# Fitting a helical minibinder to a DUF3291 protein

A surface that mixes aromatic rings with arginines poses a double problem. The rings offer nonpolar area to bury, but the charged groups beside them need water or a polar partner. The site considered here, on a DUF3291 domain-containing protein from Bacillales, is such a surface.

Target sequence: MLISVTRVRLKGRWALPFFIYHIVRSNQQLNGAAGMLHSDLTRDSWIVGWTMSAWENKDRMLEYRNRGDHAKAMRIARRIGDEFEAVHWEADTIPSWTEAKTRLHQKYGRKSDTRKR

Starting minibinder, 86 residues: MSIDERLDELDDKIEKGEASEEDKKELQRIYFELTKEIAERPLEYLKKHPEDKEFLESLEHFVEDFPESRKAFKEEVKKKIEELKQ

Predicted starting complex, target first:
Amino acid sequence: MLISVTRVRLKGRWALPFFIYHIVRSNQQLNGAAGMLHSDLTRDSWIVGWTMSAWENKDRMLEYRNRGDHAKAMRIARRIGDEFEAVHWEADTIPSWTEAKTRLHQKYGRKSDTRKR
Amino acid sequence: MSIDERLDELDDKIEKGEASEEDKKELQRIYFELTKEIAERPLEYLKKHPEDKEFLESLEHFVEDFPESRKAFKEEVKKKIEELKQ
């Protein structure tokens, strides 16, 4: 299965309500997406959020990612955020958040991010 | 104490498992106060980028979802958006 993980850092806490509005709409689209096996959300702080989804294959993930409210949310996020990071890989099991965060940070050349803001 | 400073304090309490029920209620109130601030910053962006119709439309849709209990604030923000269209 394909694991997809994203991380977004917002410009500030003022962006939270607008970002949450778009996340809710993306999640509604996700709940109807063909080939979606698992989803989860977490945060490091009020302005740093993480998403995880698992898919039957990469094509199913791309059909969700590149369409509708999720595609719009990604475009809007670029106006209200500072950091937009993503990683995907093949796996047989759903990873822990520790593993997922480690993989993303390694892709972007760091070990972790302990910054609260 | 600013909203930002209070959010940092509440975030520290939640991380440590020390947040009370009153702290949680305060988070709900702060979320509403941030919603009041959101009209100013997105509108400032649109003043500098009046051509960004996608962002304008997105802000309009967000405002339309405001609950009826926030009707006066909703109408104030819609008026400011209409002024930018002129």

All structures and binding effects described here come from computation, not from measurement. The starting design has no reliable predicted position on the target. Each step edits the running best, and its edits are carried forward only if the prediction improves.

## Step 1: Leu34 to Gln and Glu57 to Tyr

Binder Leu34, in helix 2, becomes Gln, and Glu57, in helix 3, becomes Tyr. Without a reliable starting pose, neither old residue has assignable contacts. The variant is neither a better nor a poorer predicted binder, so the starting design stays. Neither new side chain touches the target consistently, which may explain the lack of effect.

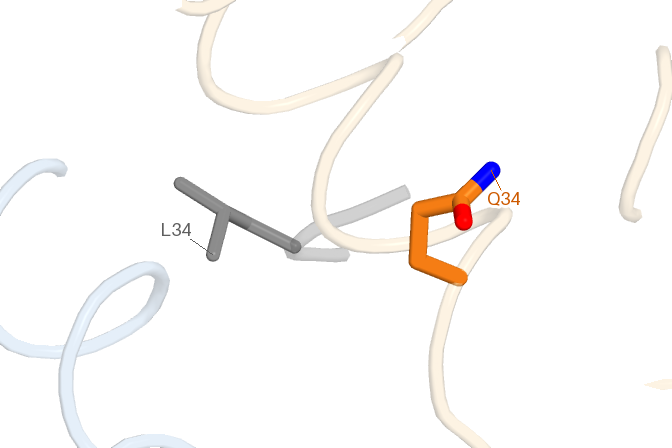
Leu34 to Gln, with the old binder overlaid on the new pose, the old side chain gray and the new orange; target residues, blue in close-ups, are too distant to appear. Here and below, any dashes link polar atoms that lie close in one sampled model; the discussion ignores those that don't recur across predictions.

## Step 2: Asp11 to Gln and Tyr31 to Phe

Binder Asp11, in helix 1, becomes the longer, neutral Gln, while Tyr31, in helix 2, loses its hydroxyl to become Phe. The old contacts are again unknown. This gives a better predicted binder and a new running best.

Gln11 hydrogen-bonds to target Arg43 and rests against target Trp46, and Phe31 meets target Leu16 and Ile20. An amide can accept a hydrogen bond from arginine, and a plain ring suits aliphatic neighbors, so either edit could be responsible.

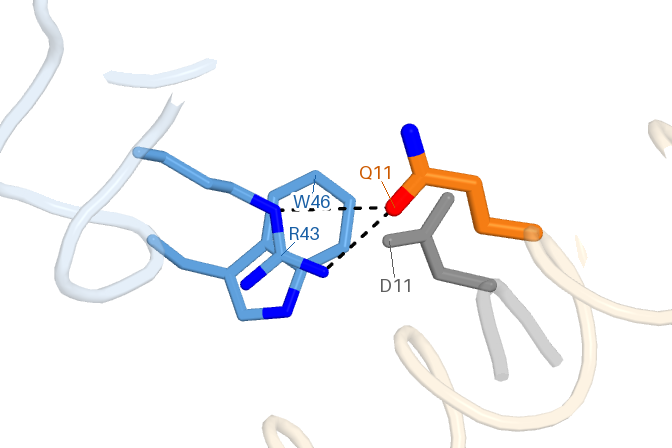
Asp11 to Gln beside target Arg43 and Trp46, with the old binder overlaid on the new pose.

## Step 3: Ile38 to Phe and His61 to Gly

Binder Ile38, which lies in helix 2 against target Phe18, becomes Phe. His61 in helix 3, which grazes target Tyr21 and Lys72, becomes Gly. The result is a better predicted binder, and both edits are kept.

Phe38 reaches target Trp14 as well as Phe18, although binder Pro42 loses touch with that tryptophan. Gly61 only brushes target Tyr21. Broader aromatic packing is a plausible cause, but removing the histidine may also help.

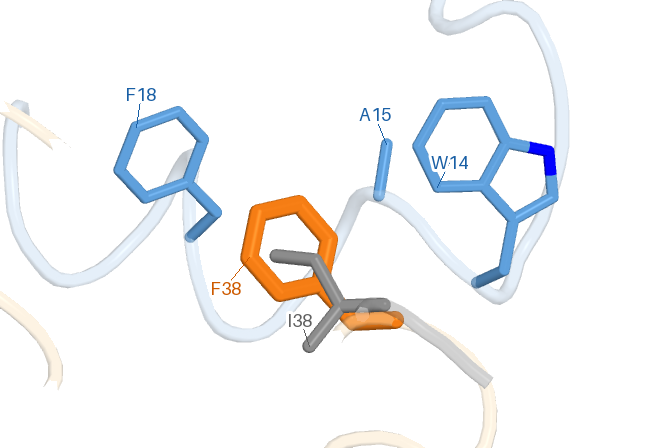
Ile38 to Phe with target Trp14, Ala15 and Phe18.

## Step 4: Phe31 to Met and Leu34 to Phe

Binder Phe31, touching target Leu16 and Pro17, becomes Met. Binder Leu34, touching target Arg13 and Pro17, becomes Phe. The variant is a comparable predicted binder and is set aside.

Met31 contacts target Leu16 and Ile20, while Phe34 adds target Leu16 to the leucine's partners. The patch remains covered by nonpolar groups, so both edits may be neutral, or their effects may cancel.

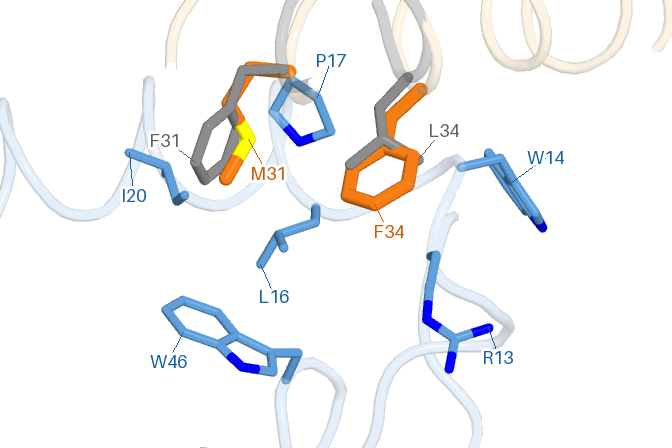
Leu34 to Phe and Phe31 to Met among target Arg13, Trp14, Leu16, Pro17, Ile20 and Trp46.

## Step 5: Asp8 to Ile and Leu34 to Met

In helix 1, binder Asp8 forms a salt bridge with target Arg43 and a hydrogen bond to target Trp46. It becomes Ile, while binder Leu34, against target Arg13 and Pro17, becomes Met. A poorer predicted binder results.

Ile8 scarcely reaches target Trp46, and binder Gln11 loses its bond to target Arg43. Met34 adds contact with target Leu16, as binder Phe31 does with target Trp46, but this packing apparently cannot replace the polar bonds.

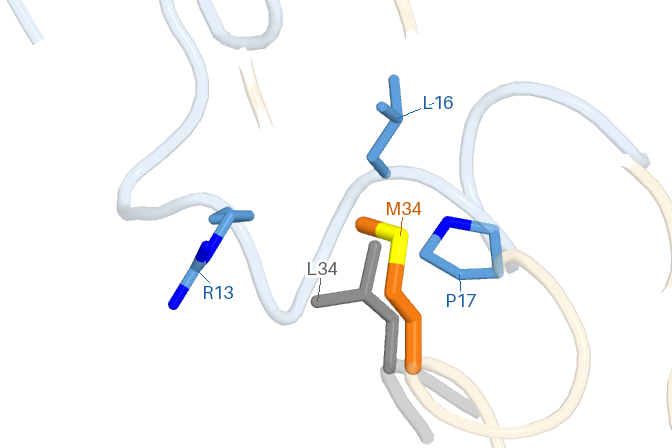
Leu34 to Met with target Arg13, Leu16 and Pro17.

## Step 6: Ile3 to Arg and Leu34 to Asp

Binder Ile3, in helix 1, becomes Arg, and Leu34 becomes Asp. Both old residues touch target Arg13, and the leucine also meets target Pro17. The pair makes a poorer predicted binder.

Arg3 forms a backbone hydrogen bond with target Arg13 but brings like charges together, and the short Asp34 hardly touches that arginine. Binder Asp4 loses target Trp46, and binder Asp8 its bridge to target Arg43. Repulsion and these losses probably outweigh some packing gained elsewhere.

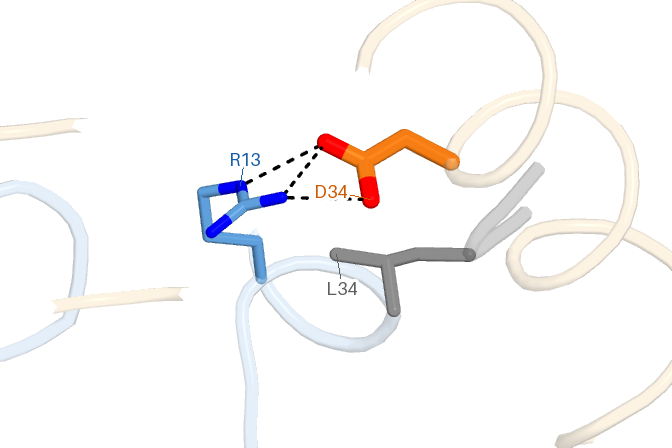
Leu34 to Asp near target Arg13, with the old binder overlaid on the new pose.

## Step 7: Ile3 to Lys and Phe31 to Leu

Lys replaces binder Ile3, which touches target Arg13, and Leu replaces binder Phe31, which touches target Leu16 and Pro17. Predicted binding is essentially unchanged, and the running best stands.

Lys3 finds no lasting partner, while Leu31 retains target Leu16. Binder Asp8 switches its salt bridge from target Arg43 to Arg13, and binder Leu7 takes over from Asp4 a backbone hydrogen bond with target Trp46. These exchanges may offset the losses.

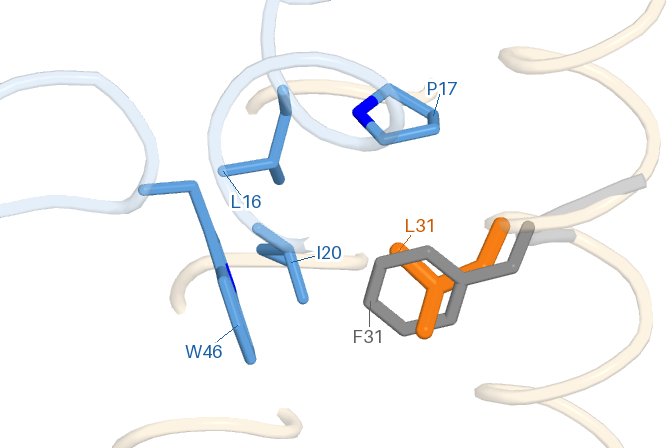
Phe31 to Leu with target Leu16, Pro17, Ile20 and Trp46.

## Step 8: Phe55 to Arg and Ser58 to Phe

In helix 3, binder Phe55, against target Phe18 and Arg79, becomes Arg. Binder Ser58, which touches target Phe18 and Ile76 and hydrogen-bonds to target His22, becomes Phe. This is a far poorer predicted binder.

No reliable pose remains, so there are no new contacts to read. A positive charge near target Arg79 and a bulky ring in a serine's space are both plausible causes.

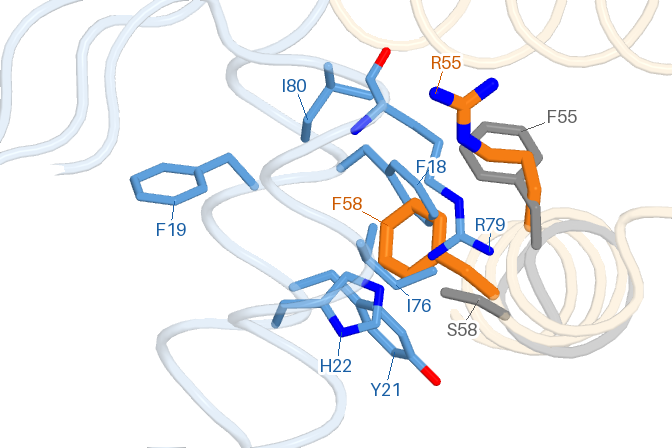
Phe55 to Arg and Ser58 to Phe overlaid on the earlier pose, near target Phe18, His22, Ile76 and Arg79.

## Step 9: Asp4 to Pro and Phe62 to Leu

Binder Asp4 pairs with target Arg13 and meets target Trp46 through packing and a backbone hydrogen bond. It becomes Pro, while binder Phe62, in helix 3 against target Pro17, Phe18 and Tyr21, becomes Leu. The variant is a poorer predicted binder.

Leu62 keeps the same partners, but Pro4 retains only the packing. The pose shifts, and despite some new packing, binder Asp8 and Gln11 lose their hydrogen bonds to the target. Disruption along helix 1 seems the likelier cause.

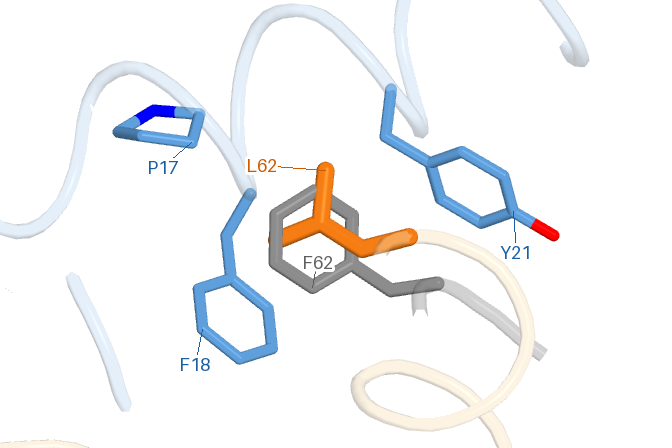
Phe62 to Leu with target Pro17, Phe18 and Tyr21.

## Step 10: Leu7 to Val and Leu34 to Val

Valine replaces both binder Leu7, against target Trp46, and binder Leu34, against target Arg13 and Pro17. The shortening yields a far poorer predicted binder.

Val7 still touches target Trp46, but binder Asp4 and Asp8 lose their hydrogen bonds to it, and binder Gln11 its packing. Val34 makes no sustained contact. Valine's short reach and low helix propensity may both contribute.

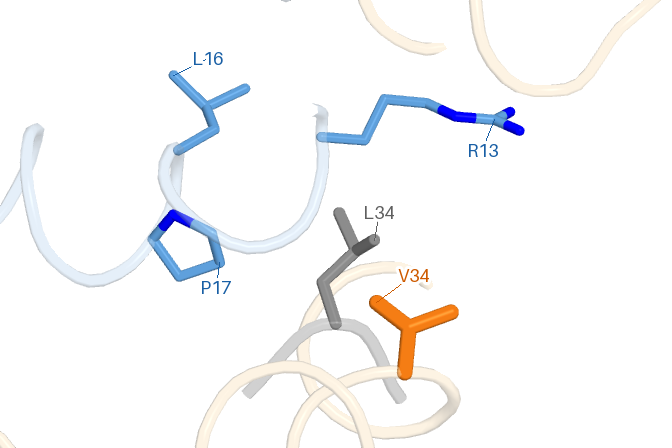
Leu34 to Val with target Arg13, Leu16 and Pro17.

## Step 11: Asp8 to Ile and Arg41 to Leu

Binder Asp8, bonded to target Arg43 and Trp46, becomes Ile. Binder Arg41, in helix 2 against target Trp14, becomes Leu. The outcome is a far poorer predicted binder that cannot be placed reliably.

The loss exceeds that in step 5, which shares Ile8. Binder Arg41 may therefore matter, as arginine often lies favorably on tryptophan, though it is never edited alone.

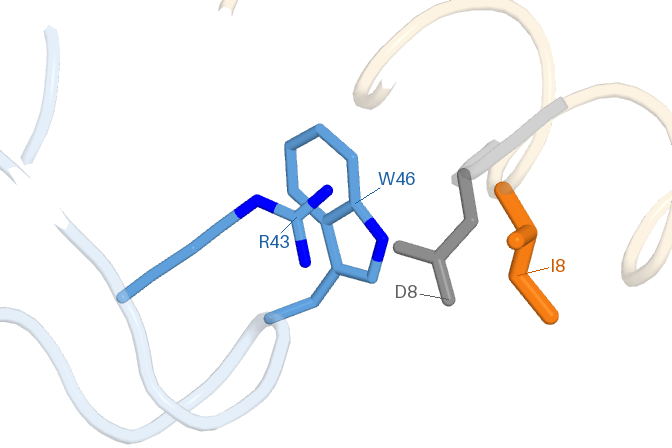
Asp8 to Ile overlaid on the earlier pose, beside target Arg43 and Trp46.

## Step 12: Thr35 to Met and Phe55 to Glu

Binder Thr35, in helix 2 and just touching target Pro17, becomes Met. Binder Phe55, against target Phe18 and Arg79, becomes Glu. Together they make a far poorer predicted binder, with no dependable pose. As in step 8, losing the ring at position 55 is a likely cause, though the methionine may share the blame.

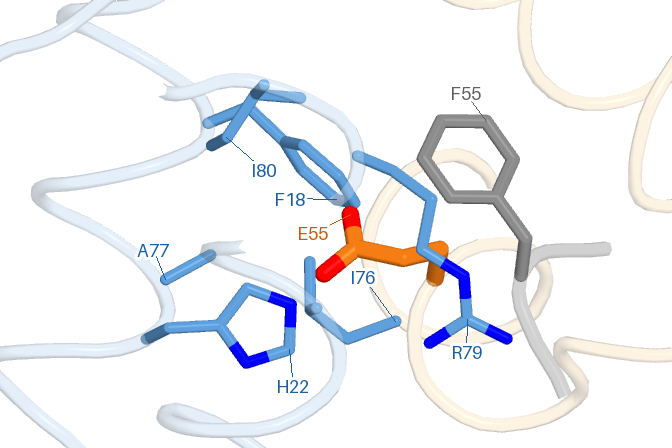
Phe55 to Glu overlaid on the earlier pose, near target Phe18, Ile76, Arg79 and Ile80.

## Step 13: Leu34 to Phe and Pro42 to Ala

Binder Leu34, against target Arg13 and Pro17, becomes Phe. Binder Pro42, in helix 2 with no lasting target contact, becomes Ala. This far better predicted binder becomes the running best.

Phe34 spans target Arg13, Trp14, Leu16 and Pro17, while Ala42 has no steady partner. Yet Phe34 brings no gain alongside Met31 in step 4. Replacing the proline may steady helix 2, or the new ring may need binder Phe31 beside it; the contacts cannot decide.

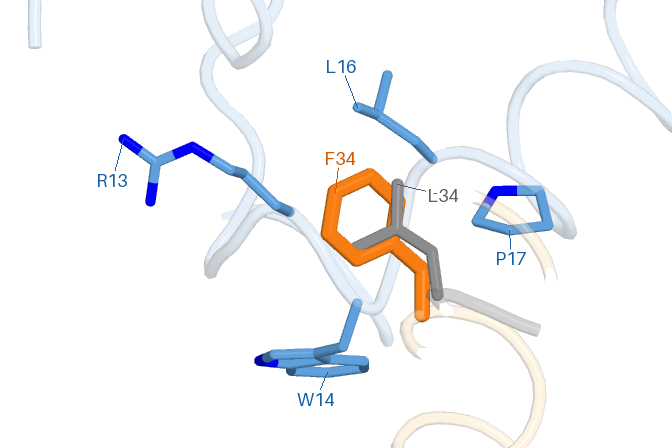
Leu34 to Phe with target Arg13, Trp14, Leu16 and Pro17.

## Step 14: Phe34 to Glu and Phe38 to Val

Binder Phe34, with the contacts just described, becomes Glu, and binder Phe38, against target Trp14 and Phe18, becomes Val. The variant is about as good a predicted binder, so both phenylalanines stay.

Glu34 keeps much of the packing, forms a salt bridge with target Arg13 and hydrogen-bonds to the backbone of target Trp14. Val38 touches target Trp14, Ala15 and Phe18. Glutamate, longer than the aspartate of step 6, may make up for lost aromatic surface with polar bonds.

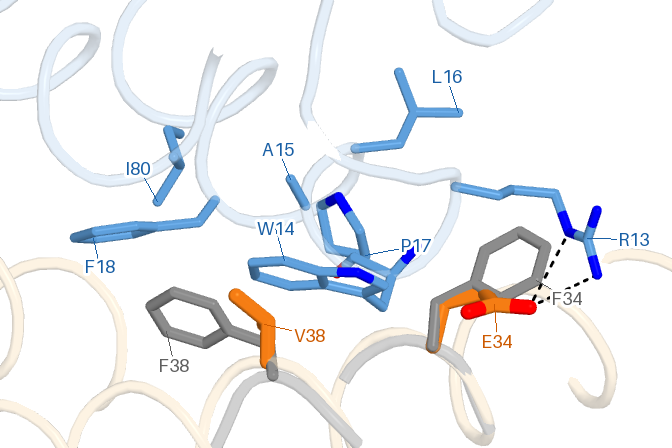
Phe34 to Glu and Phe38 to Val along target Arg13 through Phe18, with target Ile80.

## Step 15: Asp4 to Val and Phe55 to Glu

Binder Asp4, paired with target Arg13 and touching target Trp46, becomes Val. Binder Phe55, against target Phe18, Ile76 and Arg79, becomes Glu. A far poorer predicted binder emerges.

Glu55 forms a salt bridge with target Arg79 but gives up the nonpolar partners. Val4 touches target Arg13 and Arg117, while binder Asp8 and Gln11 lose their bonds to target Arg43, the aspartate turning to target Arg117. The new charge pairs apparently do not repay these losses.

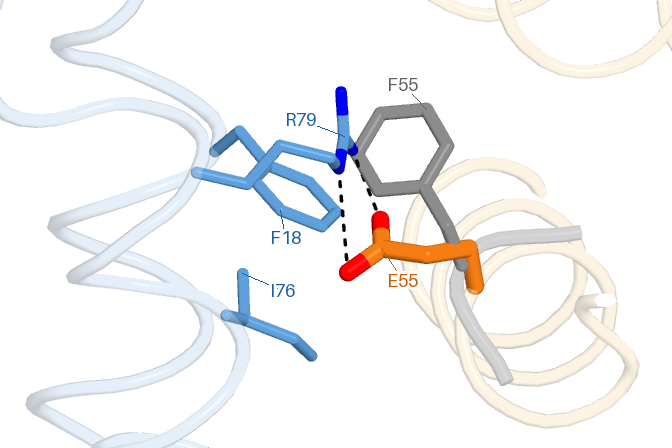
Phe55 to Glu with target Phe18, Ile76 and Arg79.

## Step 16: Asp4 to Leu and Ser58 to Thr

Leu replaces binder Asp4, the partner of target Arg13 and Trp46. Thr replaces binder Ser58, which touches target Phe18 and Ile76 and bonds to target His22. The variant is a poorer predicted binder.

Leu4 lies against target Trp46 and Arg117 with no salt bridge, and Thr58 keeps the serine's neighbors without its hydrogen bond. Binder Gln11 also loses its bond to target Arg43, and binder Phe34 its contact with target Trp14. Trading polar bonds for bulk probably accounts for the decline.

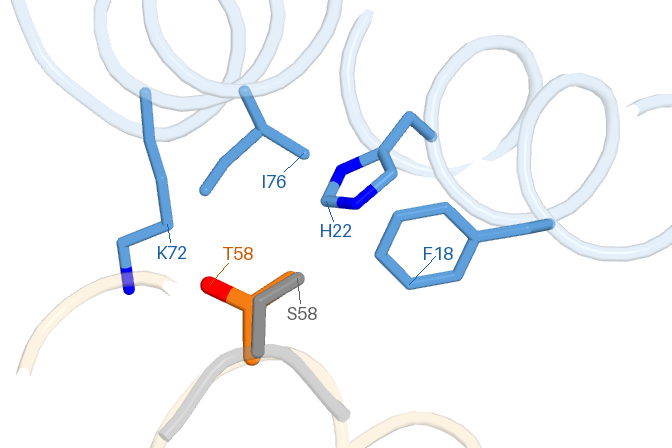
Ser58 to Thr with target Phe18, His22, Lys72 and Ile76.

## The final design and what the target wants

The best design is that of step 13, a far better predicted binder than the start, with a confidently modelled interface. It carries Asp11 to Gln, Tyr31 to Phe, Leu34 to Phe, Ile38 to Phe, Pro42 to Ala and His61 to Gly.

Final sequence: MSIDERLDELQDKIEKGEASEEDKKELQRIFFEFTKEFAERALEYLKKHPEDKEFLESLEGFVEDFPESRKAFKEEVKKKIEELKQ

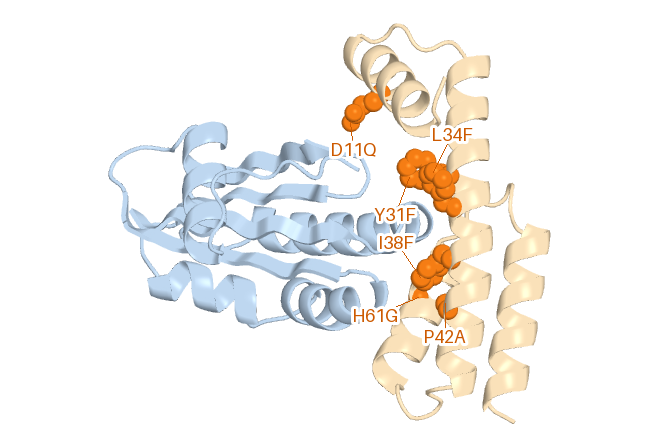
The final complex, with the target pale blue, the binder pale orange and side chains that differ from the start as orange spheres.

Because the edits come in pairs, preferences at single positions are inferences. On binder helix 1, the predictions favor acidic Asp4 and Asp8 facing target Arg13 and Arg43, supported by the amide of binder Gln11 and by binder Leu7 against target Trp46.

On helix 2, they favor covering the target from Arg13 to Ile20, here with phenylalanines at binder positions 31, 34 and 38, alongside Arg41 and Ala42. Rings are not the only option: Met or Leu at 31, and Glu34 with Val38, appear in comparable designs. Position 34 seems to need reach.

On helix 3, they favor Phe55 and Phe62 against target Phe18, and a small hydrogen-bonding Ser58 beside target His22. Nearby, binder Asp52 and Glu54 pair with target Arg79, though neither is tested.

The predictions disfavor nonpolar replacements at binder positions 4 and 8, short side chains at 34, a positive charge held close to target Arg13, added bulk at binder position 58 and, most strongly, a charged residue in place of binder Phe55.